The target is dihydrodipicolinate reductase from Alphaproteobacteria.

Target sequence: MFLTAIIAAATLQSSGMDALLQYDLHVSAPSAEYTVSFHEDGTYSSDVGIHGTWEVVDGELCTTRSTGEHACEALMDVPAEAGTSWTGTNTAGEEVTFTLVER

Starting minibinder sequence: MSKFEKFMEMAKEEVEEYKKENPGEKDAYVYFGEYGGNTLDVFIKNEKGKQIYIEVTDKNVEDIDKEELKEYLKELEQ

A model of the two together, with the target as the first chain:
């Protein structure tokens, strides 16, 4: 699904990806802690060296890691402001906290 | 045993040895995040919140031996 409706684009709120393009994403779990930056050129990077490309497809944020791994997950509809936080679960079953932080 | 499984076993042993040699780090642990079968994300974290990260791939898994792991673990002592 592409945003081809110009008038609708003027009224659209792109909360999930807009937030990630404006703020860094702090990721915290018992097992790991790092910060991810998403860039407008379709790349992402991190302070631990994890990096790759991203694309929004049908409302999902899809990433392709530099090592070839590909995954998609639903965009979270979160307020685009520093300190916004939400939780998820990693593949080990640990609770992961995501926080938007100033770049 | 696969080369990644051998690496994980070696890394666990080195973290246990590190804890014995560093009593203040008795709660240090290693986490393995597998990603697509070609990449092993290795996080080693201590009680103080310091962590190290090692990206292990088919290209480097056999190059990271016990001595190299000990060098990584020295970063936790900082």
């Amino acid at each position: 699904m592409f945003l081809t409706a110009i008038i609708a684009a003027a009224t659209l709120q792109s909360s999930g990806m807009d937030a990630l393009l404006q703020y860094d994403l702090h990721v915290s779990a018992p097992s790991a802690e790092y910060t991810v930056s998403f860039h407008e050129d379709g790349t992402y990077s991190s302070d631990v060296g994890i990096h790759g490309t991203w694309e929004v497809v049908d409302g999902e944020l899809c990433t392709t890691r530099s090592t070839g791994e590909h995954a998609c997950e639903a965009l979270m509809d979160v307020p685009a402001e520093a300190g916004t936080s939400w939780t998820g679960t990693n593949t080990a079953g640990e609770e992961v906290t995501f926080t938007l932080v100033e770049r | 045993m696969s080369k990644f499984e051998k690496f994980m076993e070696m890394a666990k042993e080195e973290v246990e040895e590190y804890k014995k040699e560093n009593p203040g780090e008795k709660d240090a642990y290693v986490y393995f995040g597998e990603y697509g079968g070609n990449t092993l994300d290795v996080f080693i974290k201590n009680e103080k919140g310091k962590q190290i990260y090692i990206e292990v791939t088919d290209k480097n898994v056999e190059d990271i031996d016990k001595e190299e792991l000990k060098e990584y673990l020295k970063e936790l002592e900082q």

All structures and binding effects described here are a model's predictions, presumably reasonable but not measured.

Trial 1. What does Y29N+E55K, in the binder's first and third strands, do to the starting design?

Result: Predicted binding is much weaker, and the start remains the baseline. Binder Tyr29 hydrogen-bonds to the backbone of target Pro30, and binder Glu55 forms a salt bridge with target Arg65. The variant cannot be placed reliably. Lysine would set a positive charge beside that arginine, a plausible cause, though neither edit is tested alone.

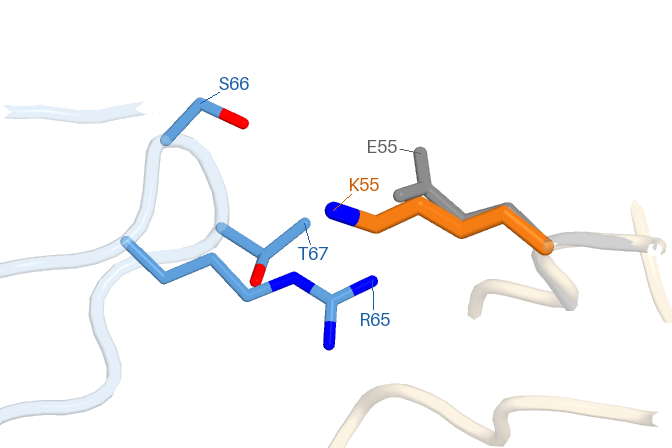
E55K overlaid on the earlier pose, with the old side chain gray, the new one orange, and target Arg65, Ser66 and Thr67 blue. In every panel, a dashed line is a polar contact in that particular model; the description keeps to bonds found in a majority of the models.

Trial 2. How does Q51L, in the third strand, fare?

Result: It greatly weakens predicted binding. Binder Gln51 rests against target Glu33 and hydrogen-bonds to its backbone. Leucine is similar in size but has no amide to make that bond, which may be why no convincing complex emerges.

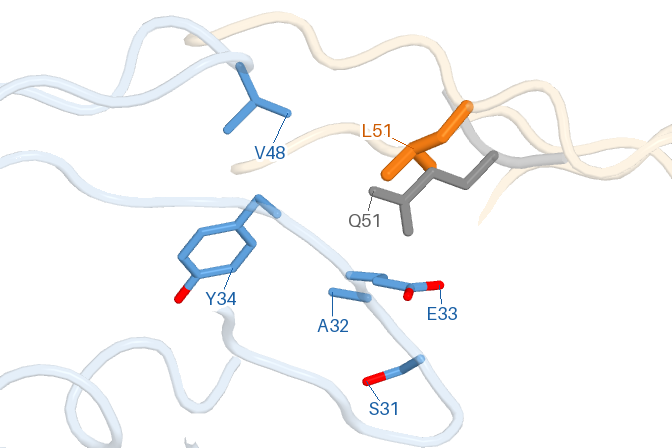
Q51L near target Ala32, Glu33 and Tyr34.

Trial 3. What follows from N38D+K45D, both in the second strand?

Result: Predicted binding is far weaker. Binder Asn38 only grazes target Glu69, while binder Lys45 hydrogen-bonds to the backbone of target Ala29 and Pro30 and lies against Ser31. The variant's position is uncertain. Asp38 could repel the glutamate, and Asp45 cannot donate hydrogen bonds as lysine does, so either edit could be responsible.

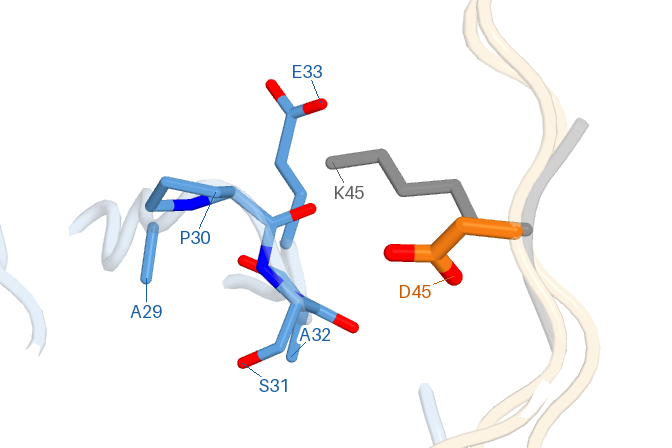
K45D overlaid on the earlier pose, near target Ala29, Pro30 and Ser31.

Trial 4. What does N38S do?

Result: Predicted binding is about the same, and the edit is not kept. The serine hydrogen-bonds to target Glu69, which the asparagine hardly reaches. An exposed hydrogen bond often gains little because it replaces bonds to water, and that may apply here.

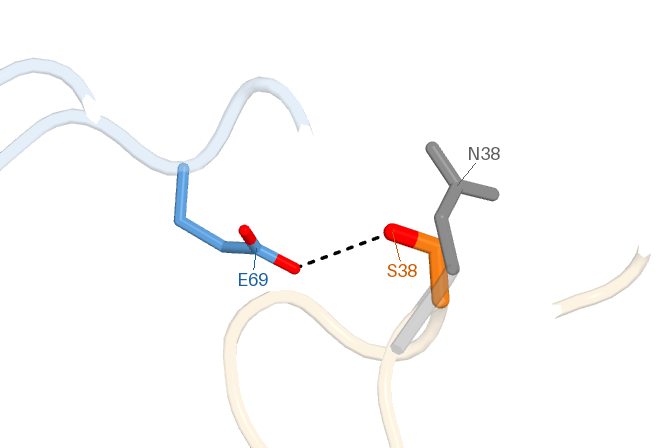
N38S beside target Glu69.

Trial 5. How does the first strand respond to Y35P?

Result: Little changes in predicted binding, so the baseline stands. Binder Tyr35 leans on target Glu69, whereas proline makes no lasting contact. Binder Thr39 also stops packing against target Thr67. This packing appears dispensable in the starting design.

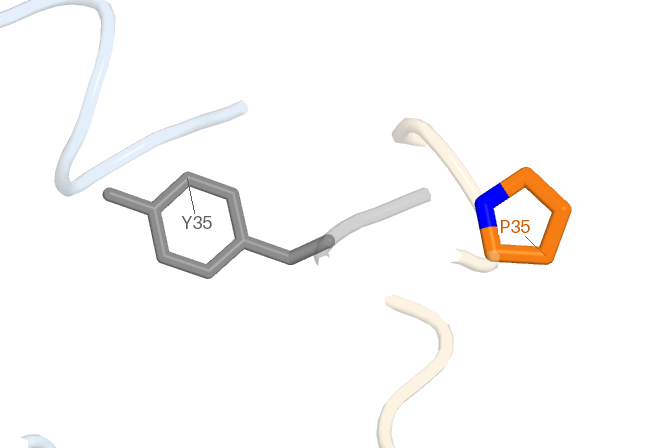
Y35P with the old binder overlaid on the new pose and no target residue near enough to draw.

Trial 6. What is the effect of D41S+F43L, in the second strand?

Result: The pair makes predicted binding much weaker. Binder Asp41 forms a salt bridge with target Arg65, and binder Phe43 sits against target Ala32 and Tyr34. The variant has no dependable placement. Serine removes the charge and leucine removes the broad aromatic face, but their effects cannot be separated.

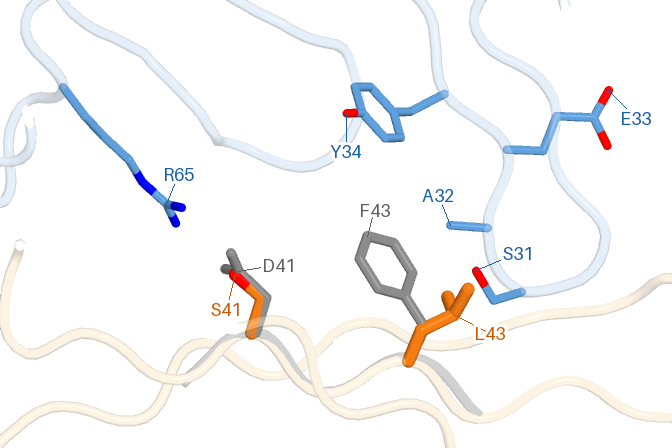
D41S+F43L overlaid on the earlier pose, near target Ala32, Tyr34 and Arg65.

Trial 7. What happens with Q51Y?

Result: Predicted binding becomes far weaker, and the binder's location is unresolved. Tyrosine can form hydrogen bonds, but its hydroxyl sits at the end of a bulky, rigid ring. Together with Q51L, this suggests that meeting the backbone of target Glu33 takes the reach and geometry of glutamine's amide.

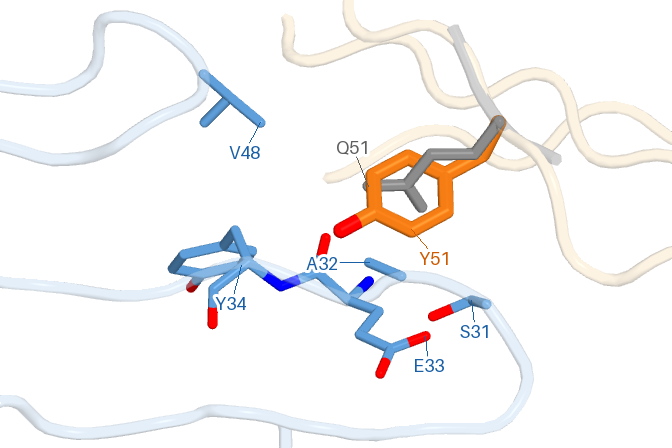
Q51Y overlaid on the earlier pose, near target Ala32, Glu33 and Tyr34.

Trial 8. How does D41Y compare with the baseline?

Result: Its predicted binding is much weaker. A large neutral ring replaces the carboxylate that pairs with target Arg65, and no reliable complex is found. Both variants lacking binder Asp41 fare badly, which points to the salt bridge, although crowding could contribute here.

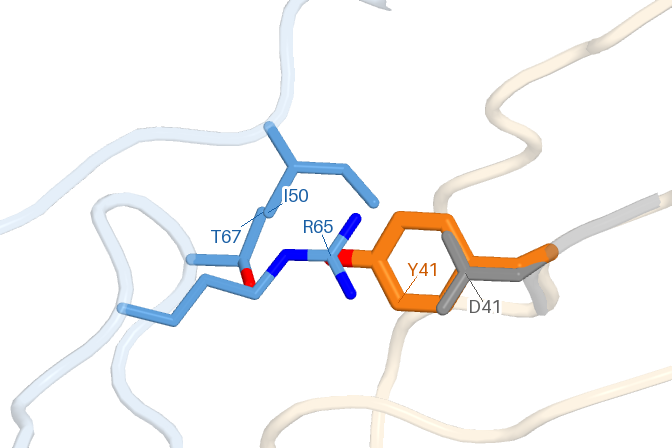
D41Y overlaid on the earlier pose, near target Ile50, Arg65 and Thr67.

Trial 9. What does Y31F do in the first strand?

Result: Predicted binding is essentially unchanged, and the binder keeps Tyr31. Phenylalanine lies against target Ser31 and Ala92 just as tyrosine does. The ring apparently does the work, with little help from the hydroxyl.

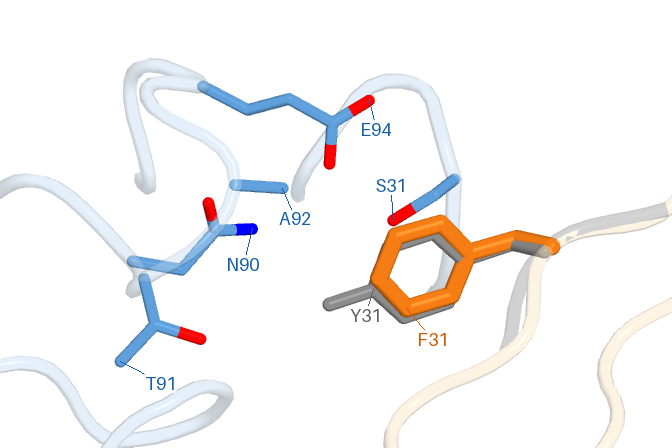
Y31F near target Ser31, Thr91 and Ala92.

Trial 10. What comes of K45F?

Result: Weaker binding is predicted, with no trustworthy placement of the binder. Phenylalanine might still cover target Ser31, but it cannot replace lysine's hydrogen bonds to the backbone of target Ala29 and Pro30. As with the aspartate tried here, the missing donor is a likely problem.

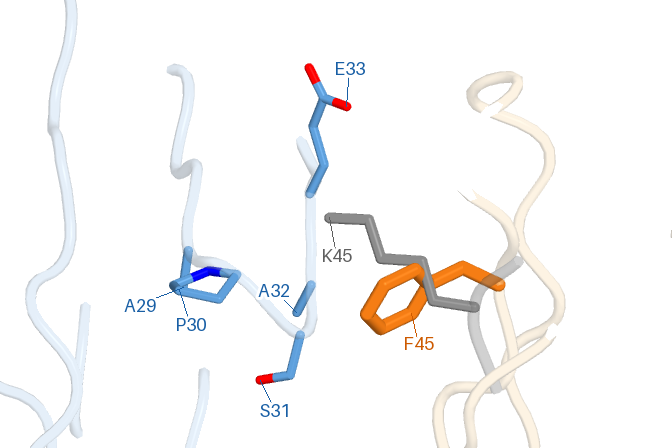
K45F near target Ala29, Pro30 and Ser31.

Trial 11. How does Y29M+G33Q, in the first strand, fare?

Result: Predicted binding is stronger, and this design becomes the baseline. Binder Met29 gives up the tyrosine's hydrogen bond to target Pro30 and makes no steady contact. Binder Gln33 hydrogen-bonds to target Ser31, where glycine offered nothing. Packing against target Thr67 also passes from binder Thr39 to Glu55.

Filling the space at position 33 is an appealing explanation, but neither edit is isolated. The Tyr29 bond is evidently not essential here, which casts more suspicion on E55K in trial 1.

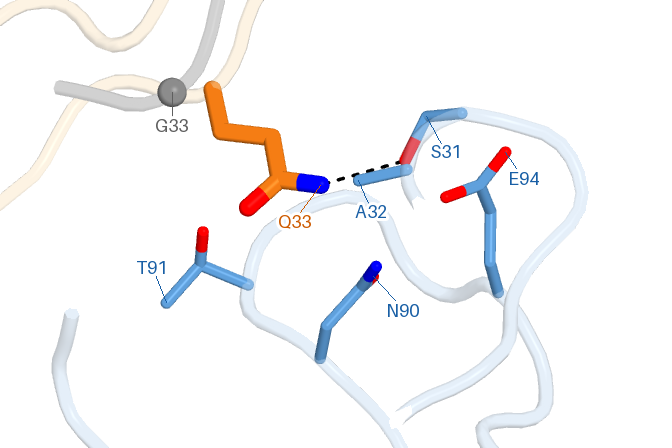
G33Q near target Ser31, Ala32 and Thr91.

Trial 12. What does Q33L do to this baseline?

Result: The edit strengthens predicted binding and is carried forward. Binder Leu33 trades the hydrogen bond to target Ser31 for packing against target Ala92. Binder Tyr35 now touches target Thr91, and binder Thr39 regains its packing with target Thr67. Burying a nonpolar side chain beside the alanine's methyl group seems to be worth more than the polar contact.

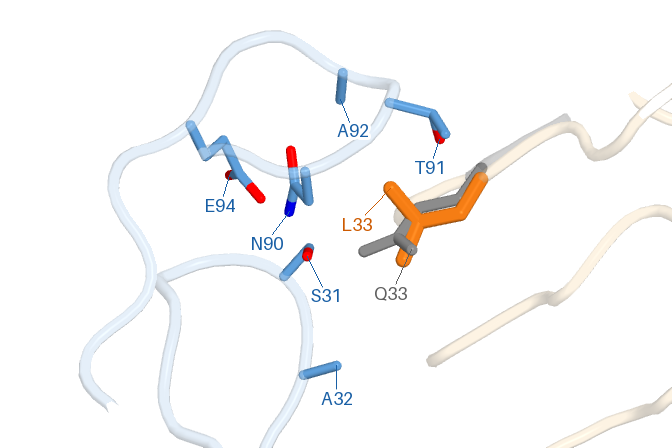
Q33L near target Ser31, Thr91 and Ala92.

Trial 13. What does N38S do now that the binder carries Met29 and Leu33?

Result: Predicted binding again stays about level, and the binder keeps Asn38. The serine hydrogen-bonds to target Glu69 as before, while binder Tyr35 loses touch with target Thr91. In both settings, the added bond brings no clear net benefit.

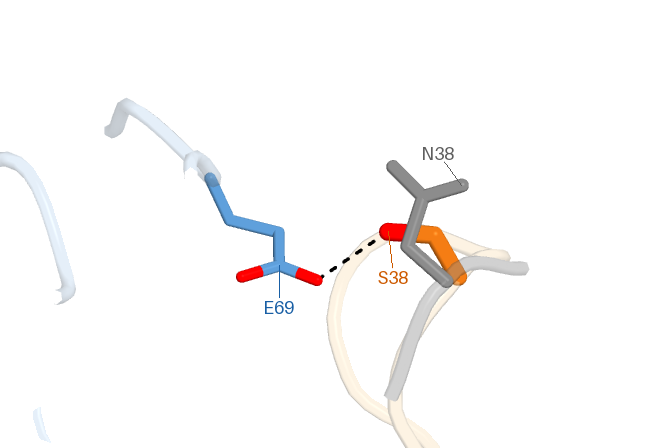
N38S beside target Glu69.

Trial 14. What is the effect of Q51Y+Y53N, in the third strand?

Result: Predicted binding is far weaker, and the complex is poorly defined. Binder Gln51 normally bonds to the backbone of target Glu33. Binder Tyr53 covers target Val48 and Ile50 and hydrogen-bonds to Arg65, a span asparagine is probably too short to match. Since Q51Y alone is very damaging in the starting design, the cost of Y53N is unknown.

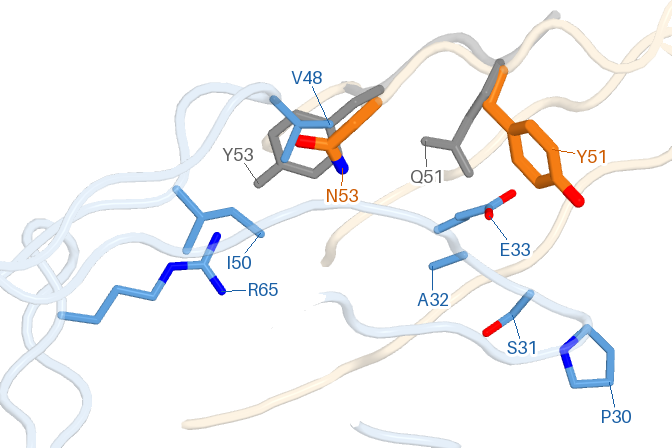
Q51Y+Y53N overlaid on the earlier pose, near target Glu33, Val48, Ile50 and Arg65.

Trial 15. How does Y31V fare?

Result: It leaves predicted binding much weaker. In this baseline, binder Tyr31 lies across target Pro30 and Ser31, whereas valine reaches only Ser31. Given that phenylalanine is tolerated in trial 9, the position seems to need a large, flat ring, and a small hydrophobic group falls short.

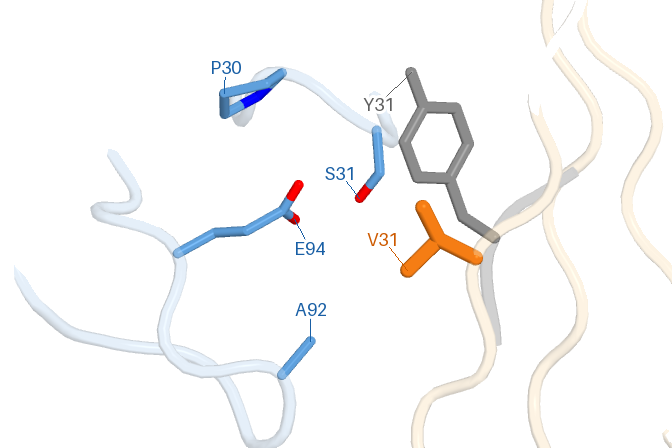
Y31V near target Pro30, Ser31 and Ala92.

Trial 16. What happens with E34W, in the first strand?

Result: Predicted binding is weaker. Binder Glu34 hydrogen-bonds to target Thr91 through its own backbone. With tryptophan, that bond disappears and only a glancing contact remains. The bulky side chain may shift the local backbone while adding no useful packing.

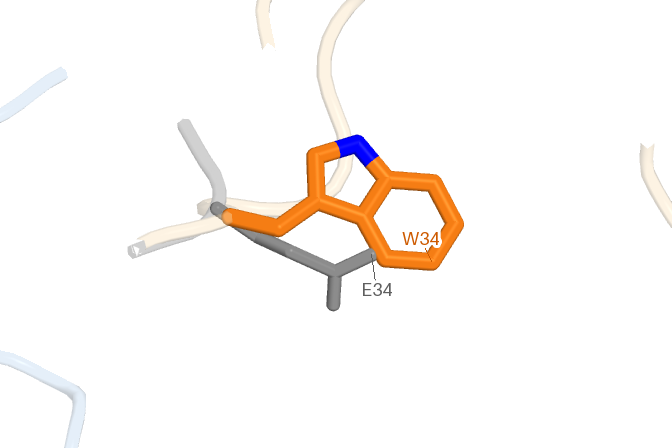
E34W, with no target residue near enough to draw.

Trial 17. What happens with E34P?

Result: Stronger binding is predicted, and this variant becomes the baseline. Proline keeps the backbone hydrogen bond to target Thr91, presumably through its carbonyl, since it has no amide hydrogen. Binder Leu33 adds packing with target Ser31, binder Tyr35 moves from target Thr91 to Arg65, and the backbone of binder Asn38 bonds to target Glu69. Binder Thr39 loses its packing with target Thr67.

Proline's ring may hold this stretch in a shape that suits the target. Removing a negative charge near an acidic surface could also help, but tryptophan does that too and fares worse.

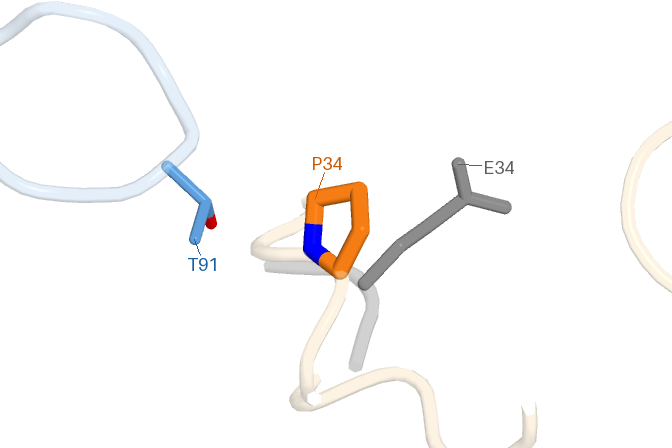
E34P beside target Thr91.

Trial 18. What does L33Q do with Pro34 in place?

Result: Predicted binding weakens, so leucine stays. Binder Leu33 nestles against target Ser31 and Ala92, while glutamine exchanges that packing for a hydrogen bond to Ser31. This mirrors trial 12 and supports a preference for nonpolar contact here, whether glutamate or proline comes next in the chain.

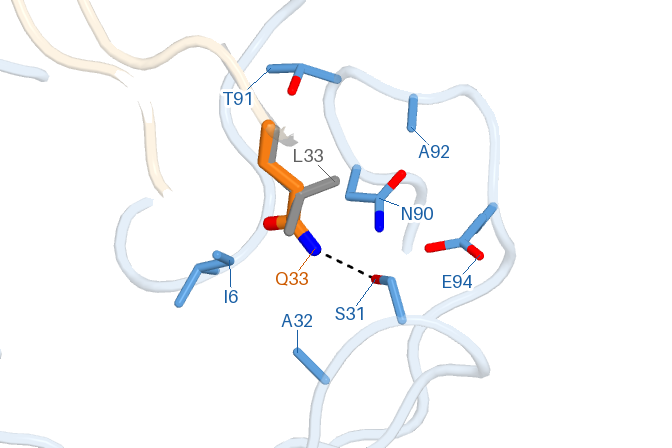
L33Q near target Ser31, Thr91 and Ala92.

The best design is the one from trial 17, which differs from the start by Y29M+G33L+E34P. Its predicted binding is far stronger than the starting design's, and its interface is modelled with confidence.

Final sequence: MSKFEKFMEMAKEEVEEYKKENPGEKDAMVYFLPYGGNTLDVFIKNEKGKQIYIEVTDKNVEDIDKEELKEYLKELEQ

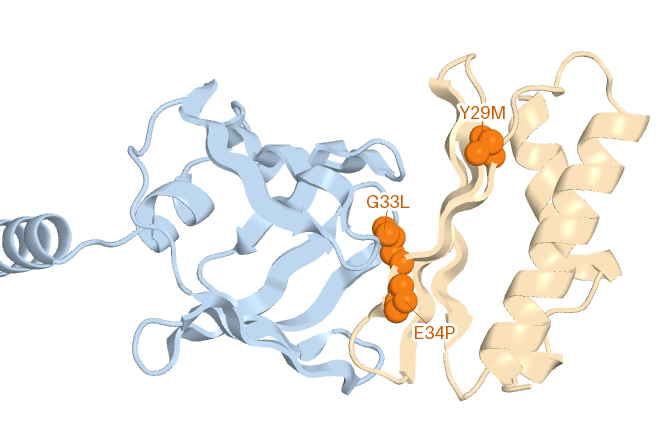
The final complex, with the target pale blue, the binder pale orange, and side chains that differ from the start shown as orange spheres.

Against this target, the predictions favor a binder sheet that combines close packing with well-placed polar groups. On the binder's first strand, they favor an aromatic ring at 31 over target Pro30 and Ser31, leucine at 33 against target Ser31 and Ala92, and proline at 34 with its backbone bonded to target Thr91.

On the other strands, they favor keeping binder Asp41 and Glu55 as acidic partners for target Arg65, with Lys45 and Gln51 bonding to the target backbone at Pro30 and Glu33, respectively. Binder Phe43 covers target Ala32 and Tyr34, and binder Tyr53 covers target Val48 and Ile50. The evidence for Phe43, Tyr53 and Glu55 comes only from contacts and paired edits. Binder Thr39 hydrogen-bonds to target Glu69 but is untested, while positions 29, 35 and 38 each tolerate a substitution.

The predictions argue against removing the acid at 41, replacing the donors at 45 and 51 with hydrophobic or aromatic groups, shrinking the ring at 31 to valine, returning 33 to glutamine, or putting tryptophan at 34. A positive charge facing target Arg65 is probably also best avoided.